Reading the interface between a nanobody and an AMP-binding enzyme

The surface this nanobody covers consists mainly of a helix near the end of the target chain and the loops around it. The target is an AMP-binding enzyme from the Terrabacteria group, possibly just one domain of it. All structures and outcomes here are computed predictions, not assay measurements.

Target sequence: MIVDGWLATGDRMSTNGDGVLTFVGRTKQIIVHDGSNICPQEVEDALQEHPDVSGAVAVGIHDLVHGENVRAYVTLLPNDPAPTESELITFARDRIGYKAPTSIVVLDQLPLNATGKVNRVAIRAMANQAAS

Starting nanobody: QVQLQESGGGLVQAGGSLRLSCAASGSAISNHVTTWYRQAPGKQREWVATMDDEGGTVYASSVEGRFTLSRDNAKNTVYLQMNSLKPEDTAVYYCNLFDDDNFYWGQGTQVTVSS

Here is the predicted structure of the unmutated complex.
């Protein structure tokens, strides 16, 4: 079963631009909210349009009602006053509607893997710290 | 069914070291993301360090350079080597395994660092 260009399995898959399906890894990238697929990149791009946001990563967090809700982890440029969580959520909602995060966490820096890219596994681990 | 058992906690003087172990049964640790969290009294549980299923590691800034993750797949065990311990490292440390569908918690092991 393919959903929005992804093969739905126990391991997520993506196309790589030459028509070959690849596994995305063991940590899910696509967020499923109320049965709709939300691409983390779309959320991240919307947040990065904010002049005070220097980086953004979006992940899904489990929700009994919605399946998953969107949480974003952001880094901010120095500003006084810094934008609030509510201001950032509203900014995203104005741009992407229902796909906007329901919560936003500000980090001093995003965790990186050995190649210098954002370590999405670590972000998911941070998201899980409150889970029971 | 997956079960996790943490061990290696205890009382140690500031500047000392401890090695925590997380032994898993019921599933191979190499198939999961392994994470340590900690919770100090009256505080929210916080992320400490993560090892992905390929062995890559990443640490919270508060512990980077002092803590090191490793694993022994043959023993199905993850280790957290904690060096240069500080009183603010005092907490219950929890091991966690997760994948896309599931995650599992250990019962925790107490680490107390005296000043």
């Amino acid at each position: 079963m393919i959903v929005d260009g992804w093969l739905a399995t126990g391991d997520r898959m993506s196309t790589n631009g030459d028509g070959v399906l690849t596994f995305v890894g063991r940590t899910k990238q696509i967020i499923v909210h109320d049965g709709s697929n939300i691409c983390p990149q779309e959320v991240e791009d919307a947040l990065q349009e904010h002049p005070d946001v220097s980086g953004a990563v979006a992940v899904g967090i489990h929700d009994l009602v919605h399946g998953e809700n969107v949480r974003a982890y952001v880094t901010l440029l120095p500003n006084d006053p810094a934008p609030t969580e509510s201001e950032l959520i509203t900014f995203a909602r104005d741009r992407i509607g229902y796909k906007a995060p329901t919560s936003i966490v500000v980090l001093d820096q995003l965790p990186l893997n050995a190649t210098g890219k954002v370590n999405r596994v670590a972000i998911r681990a941070m998201a899980n710290q409150a889970a029971s | 069914q997956v079960q996790l058992q943490e061990s290696g906690g205890g009382l140690v003087q500031a500047g000392g070291s401890l090695r925590l172990s997380c032994a898993a049964s019921g599933s191979a640790i190499s198939n999961h993301v392994t994470t340590w969290y900690r919770q100090a009294p009256g505080k929210q549980r916080e992320w400490v360090a993560t090892m992905d299923d390929e062995g890559g590691t990443v640490y919270a800034s508060s512990v980077e350079g002092r803590f090191t993750l490793s694993r022994d797949n043959a023993k199905n065990t993850v280790y957290l080597q904690m060096n240069s311990l500080k009183p603010e490292d005092t907490a219950v440390y929890y091991c966690n395994l997760f994948d896309d569908d599931n995650f599992y918690w250990g019962q925790g092991t107490q680490v107390t660092v005296s000043s």

Numbering runs sequentially along each chain rather than by an antibody scheme. Each variant is built on the running best, initially the starting nanobody, whose binding loops are called CDR1, CDR2 and CDR3.

Is swapping Val33 to Ile and Phe103 to Tyr bad news for binding? The binder's Val33, in CDR1, rests on target Val121, and its Phe103, in CDR3, on Asn128 and Ala131. Yes, the prediction is very bad news. No reliable binding arrangement emerges. Both swaps add a little bulk, so space may be tight, but neither can be blamed separately.

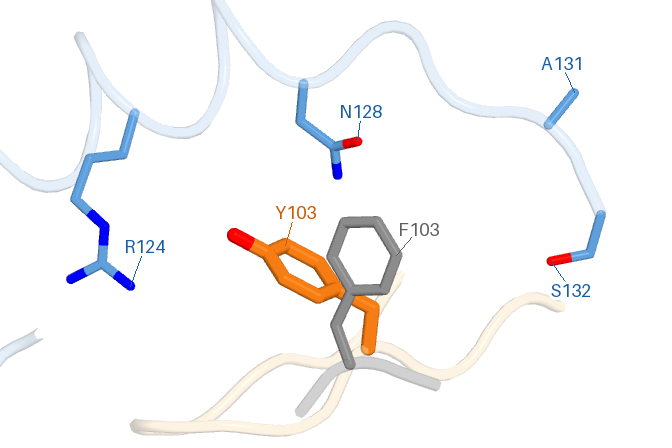
Phe103 to Tyr near target Arg124, Asn128, Ala131 and Ser132, with the old side chain gray, the new one orange and target residues blue. Dashes in these pictures mark polar contacts in a single prediction; some don't hold up in repeat predictions, and the text doesn't count them.

Does swapping Asn31 to Tyr and Phe103 to Ser render the binder less effective? Its Asn31, in CDR1, grazes target Arg26, while Phe103 covers Asn128 and Ala131. Yes, it is predicted to be far less effective. Tyr31 finds no lasting contact, and Ser103 only brushes Asn128. Binder Tyr37 gains a hydrogen bond to Asn128, but Arg45 loses one to the target's Gln129 backbone, and Phe98 leaves target Arg124. Serine may be too small to support the packing here.

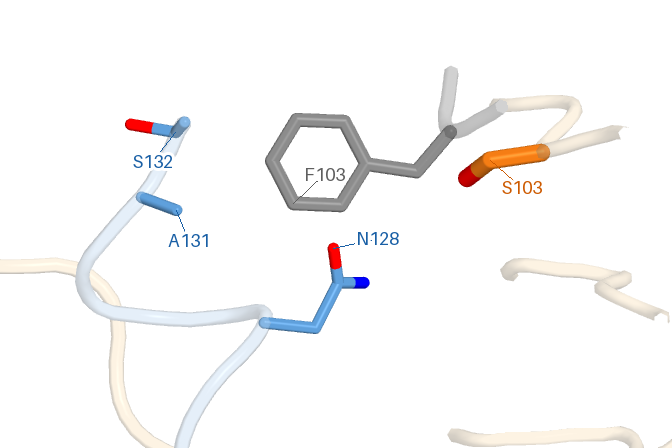
Phe103 to Ser near target Asn128, Ala131 and Ser132.

Does swapping Asp53 to Tyr and Phe98 to Tyr strengthen binding? The binder's Asp53, in CDR2, forms a salt bridge with target Arg26, and its Phe98, in CDR3, lies against Arg124 and Ala125. No, predicted binding gets much weaker. The nanobody has no dependable placement, perhaps because the new ring at 53 or the hydroxyl at 98 fits poorly.

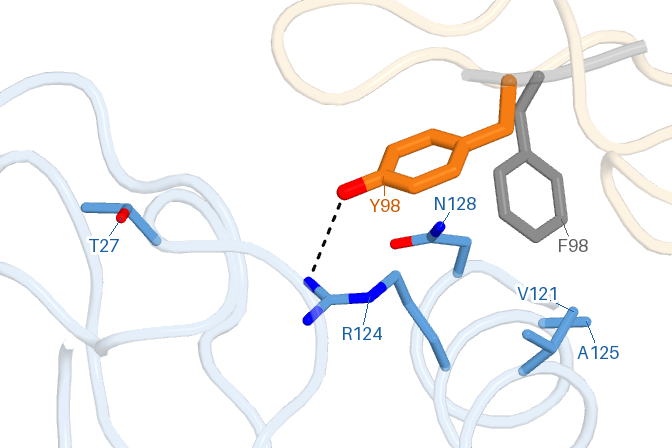
Phe98 to Tyr near target Val121, Arg124, Ala125 and Asn128.

Is it bad news to swap Asp53 to Asn and Phe98 to Leu, altering the same salt bridge and ring contacts? Yes, it is very bad news for modelled binding. No convincing complex forms. Losing either the charge or the flat aromatic surface could be responsible.

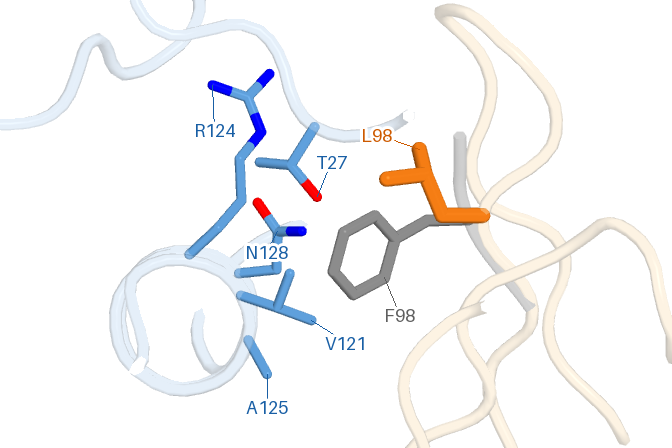
Phe98 to Leu, overlaid on the earlier design's pose, near target Val121, Arg124, Ala125 and Asn128.

Does swapping Asp53 to Asn and Phe103 to Leu make the binder less effective? Asp53 pairs with target Arg26, and Phe103 lies on target Asn128 and Ala131. No, it is predicted to be more effective, and both swaps enter the running best. Asn53 has no stable partner, while Leu103 still presses on Asn128. These reduced contacts do not explain the gain. The salt bridge does appear dispensable, which casts suspicion on Leu98 in the previous variant.

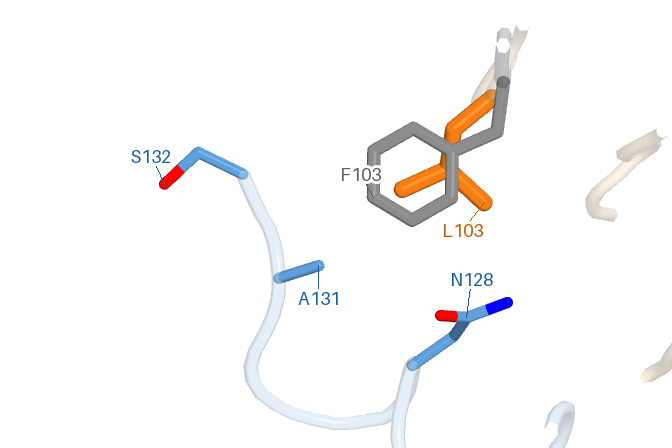
Phe103 to Leu near target Asn128, Ala131 and Ser132.

Does swapping Thr35 to Gln and Thr50 to Lys strengthen binding? The binder's Thr35, in CDR1, sits against target Ala125, and its Thr50, in CDR2, skims Val121 and Ala125. No, computed binding gets far weaker. The binder's position becomes uncertain. Long polar side chains probably suit this close, nonpolar patch poorly, especially if a charge is buried.

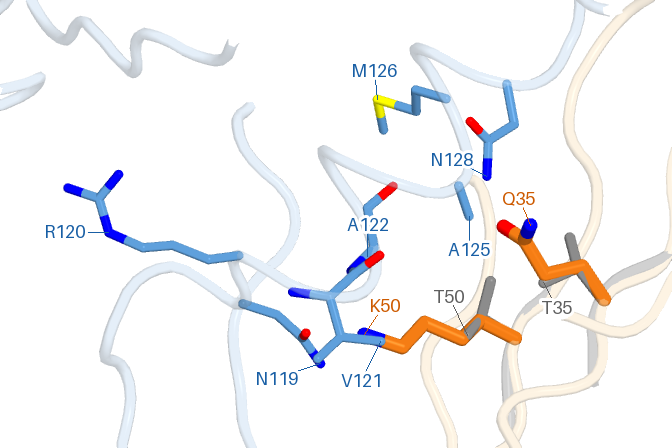
Thr50 to Lys and Thr35 to Gln, overlaid on the earlier pose, near target Val121, Ala122, Ala125 and Met126.

Is swapping Thr35 to Leu and Phe98 to Asn bad news? Both old residues touch target Ala125, and Phe98 also meets Arg124. Yes, predicted binding suffers greatly. No trustworthy arrangement is found. Leucine may crowd the helix, or asparagine may give up the ring's packing without compensation.

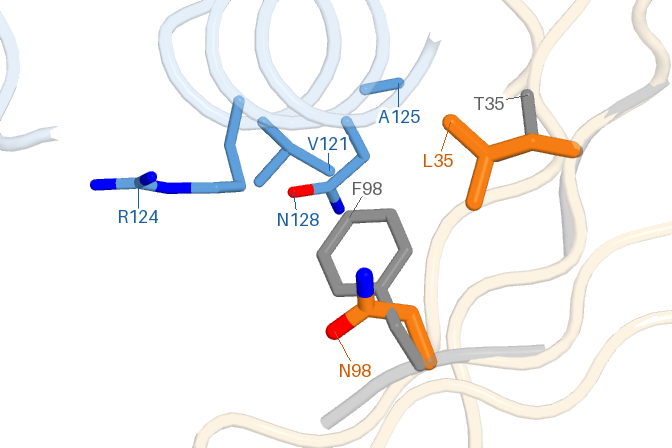
Phe98 to Asn and Thr35 to Leu, overlaid on the earlier pose, near target Val121, Arg124, Ala125 and Asn128.

Does swapping Val58 to Asn and Phe98 to Glu render the binder less effective? Its Val58, in CDR2, leans on target Pro111 and Ala122, and Phe98 on Arg124 and Ala125. No, it is modelled as more effective and becomes the running best. Asn58 keeps valine's contacts and adds hydrogen bonds to target Asn119 and the Leu112 backbone. Glu98 forms a salt bridge with Arg124 and a hydrogen bond to Asn128. Elsewhere, binder Asp52 engages target Asn119 and Val121, while binder Asp100 loses contact with Lys28. Both new side chains seem to satisfy polar groups that their hydrophobic predecessors could not, though their contributions cannot be separated.

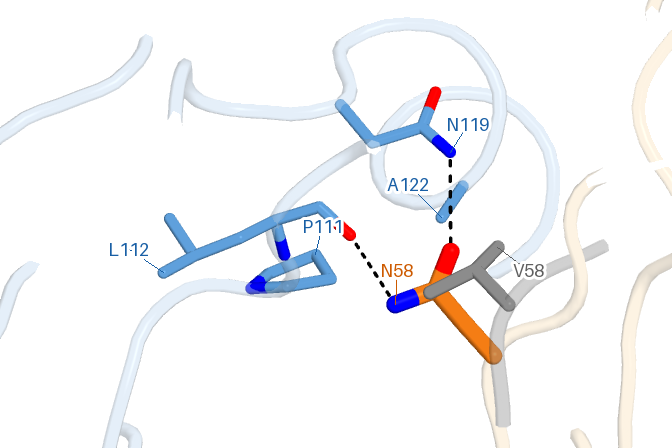
Val58 to Asn near target Pro111, Leu112, Asn119 and Ala122.

Does swapping Asp52 to Thr and Asn58 to His strengthen binding? Both CDR2 residues hydrogen-bond to target Asn119; Asp52 also touches Val121, and Asn58 meets Pro111, Leu112 and Ala122. No, expected binding is much weaker. The complex has no well-defined geometry. A shorter threonine or a bulkier histidine could disrupt the bonds around Asn119.

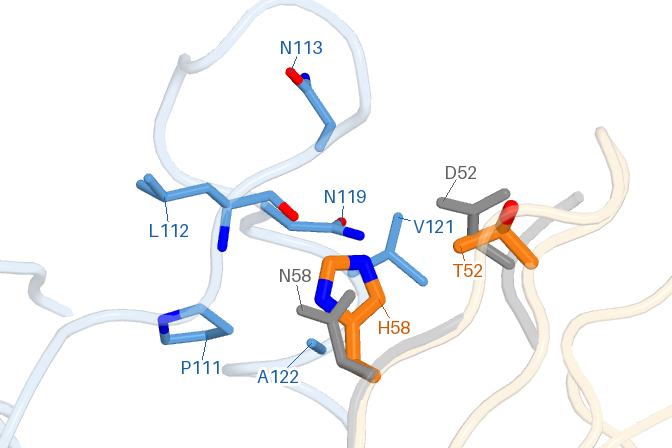
Asn58 to His and Asp52 to Thr, overlaid on the earlier pose, near target Pro111, Leu112, Asn119 and Val121.

Is swapping Gly56 to Thr in CDR2 and Asn102 to Thr in CDR3 bad news? Neither old residue touches the target consistently. No, it is good news for predicted binding, and both swaps join the running best. Thr56 now rests against target Asn113, while Thr102 remains without a partner. A side chain where glycine had none plausibly extends the interface, although an indirect effect of Thr102 is possible.

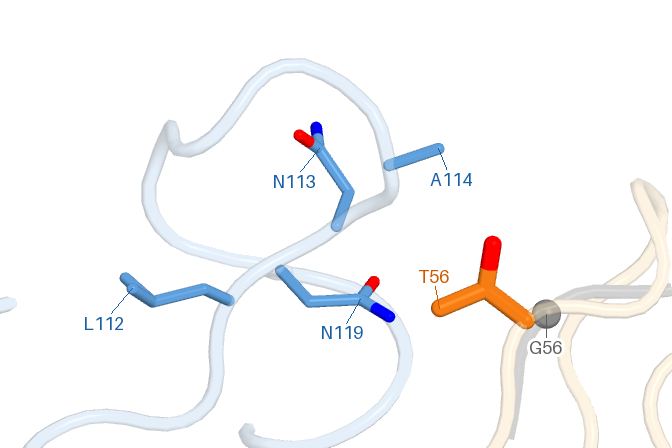
Gly56 to Thr near target Leu112, Asn113, Ala114 and Asn119.

Does swapping Asp52 to Thr and Asp101 to Asn leave the binder less effective? Asp52 contacts target Asn119 and Val121, and Asp101, in CDR3, forms a salt bridge with target Lys28. Yes, it is computed to be far less effective. No reliable fit emerges. Each swap removes a negative charge. Thr52 now features in two poor variants, suggesting that the aspartate matters, though it is not changed alone.

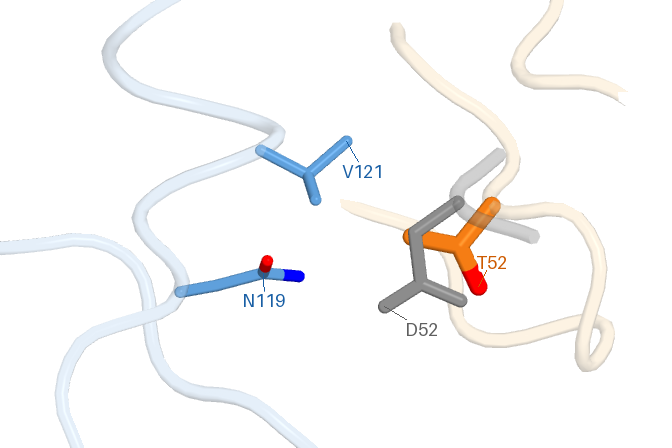
Asp52 to Thr, overlaid on the earlier pose, near target Asn119 and Val121.

Does swapping Thr35 to Tyr and Asn58 to Gln strengthen binding? Thr35 now only brushes target Ala125, while Asn58 bonds to target Leu112 and Asn119. No, predicted binding is far weaker. The binder cannot be placed with confidence. Glutamine's extra carbon may push its amide out of register, and tyrosine may be too large beside the helix.

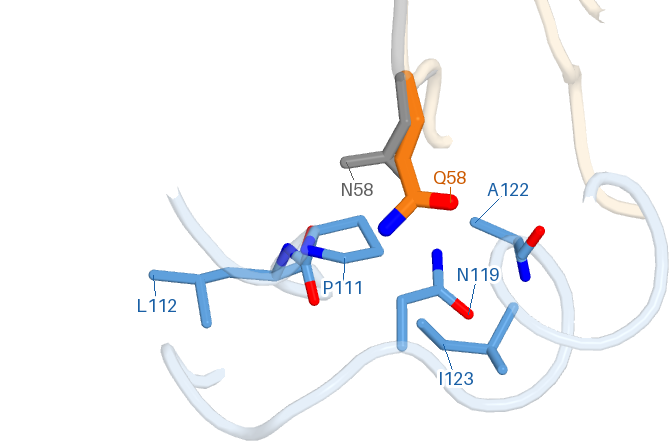
Asn58 to Gln, overlaid on the earlier pose, near target Pro111, Leu112, Asn119 and Ala122.

Is swapping Asn31 to Asp in CDR1 and Asp99 to Arg in CDR3 bad news? Neither old residue has a lasting target contact. No, the prediction is neither good nor bad, and the running best stays. The new residues also lack partners, which may be why the charge changes are tolerated. Binder Trp105 gains a hydrogen bond to the target's Ser132 backbone without evident benefit.

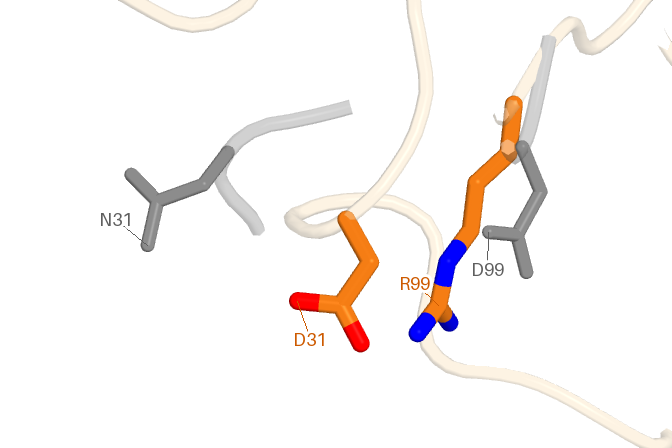
Asn31 to Asp and Asp99 to Arg, with no target residue close enough to draw.

Does swapping Thr35 to Ala and Asp101 to Thr render the binder less effective? Thr35 grazes target Ala125, and Asp101 pairs with target Lys28. Yes, it is predicted to be much less effective. No dependable complex results. Losing the charge opposite Lys28 is a plausible cause, as with Asn101, but alanine could also leave a gap.

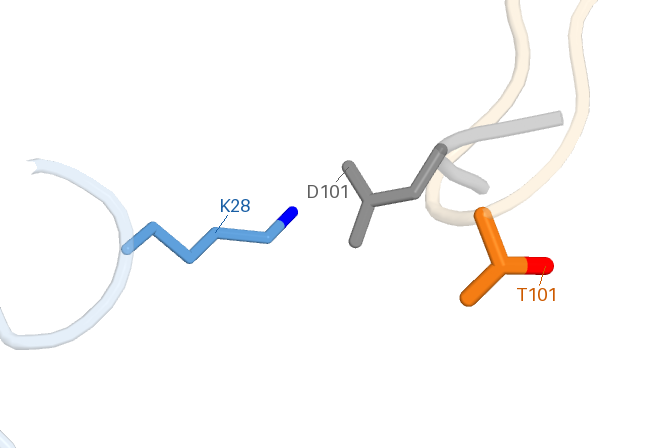
Asp101 to Thr, overlaid on the earlier pose, near target Lys28.

Does swapping Thr35 to Ile and Asn58 to Ser strengthen binding? Thr35 lightly touches target Ala125, and Asn58 links target Leu112 and Asn119 while resting on Pro111 and Ala122. No, modelled binding gets much weaker. The arrangement is again uncertain. Serine may be too short to reach both hydrogen-bond partners, while isoleucine replaces a hydroxyl with nonpolar bulk.

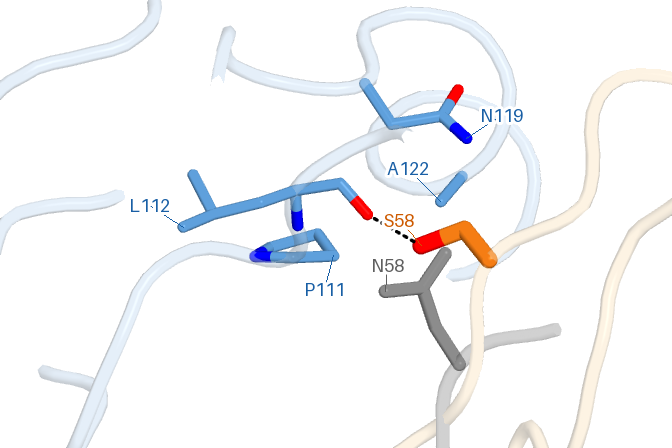
Asn58 to Ser near target Pro111, Leu112, Asn119 and Ala122.

The best design overall carries Asp53 to Asn, Gly56 to Thr, Val58 to Asn, Phe98 to Glu, Asn102 to Thr and Phe103 to Leu. It is predicted to bind far better than the start, with a confidently modelled interface.

Final nanobody: QVQLQESGGGLVQAGGSLRLSCAASGSAISNHVTTWYRQAPGKQREWVATMDNEGTTNYASSVEGRFTLSRDNAKNTVYLQMNSLKPEDTAVYYCNLEDDDTLYWGQGTQVTVSS

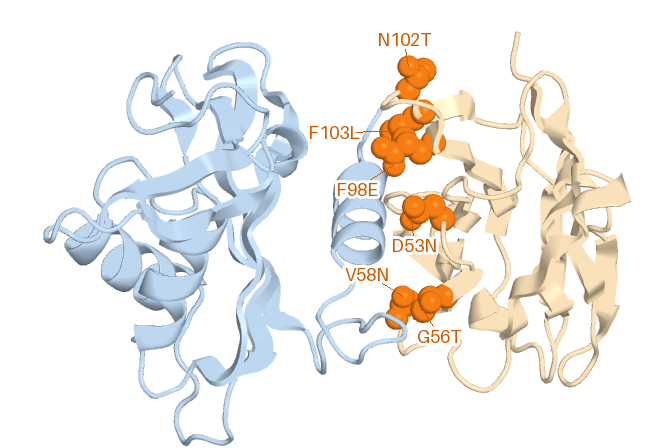
The final complex, with the target pale blue, the binder pale orange and side chains that differ from the start as orange spheres.

The predictions favor a binder that covers the target helix with a largely nonpolar face. Binder Val33 meets target Val121, while Tyr37, Trp47 and Thr50 gather around target Ala125. The framework residues Tyr37, Arg45 and Trp47, which no variant changes, also supply hydrogen bonds along the target's Ala125 to Ala131 stretch. At binder position 103, the favored design places a medium-sized hydrophobic leucine against target Asn128.

Around that face, the predictions favor well-matched polar side chains: Asp52 and Asn58 bonding to target Asn119, Thr56 against target Asn113, and Asp101 opposite target Lys28. Glu98 pairs with target Arg124 when introduced, although that pairing is not among the final design's main contacts. Variants that replace Thr35, Asp52, Asn58 or Asp101, or that carry Ile33, Lys50, Ser103, Tyr103, or Tyr, Leu or Asn at 98, all have much weaker predicted binding. Those changes look best avoided, with the caution that each comes paired with another swap.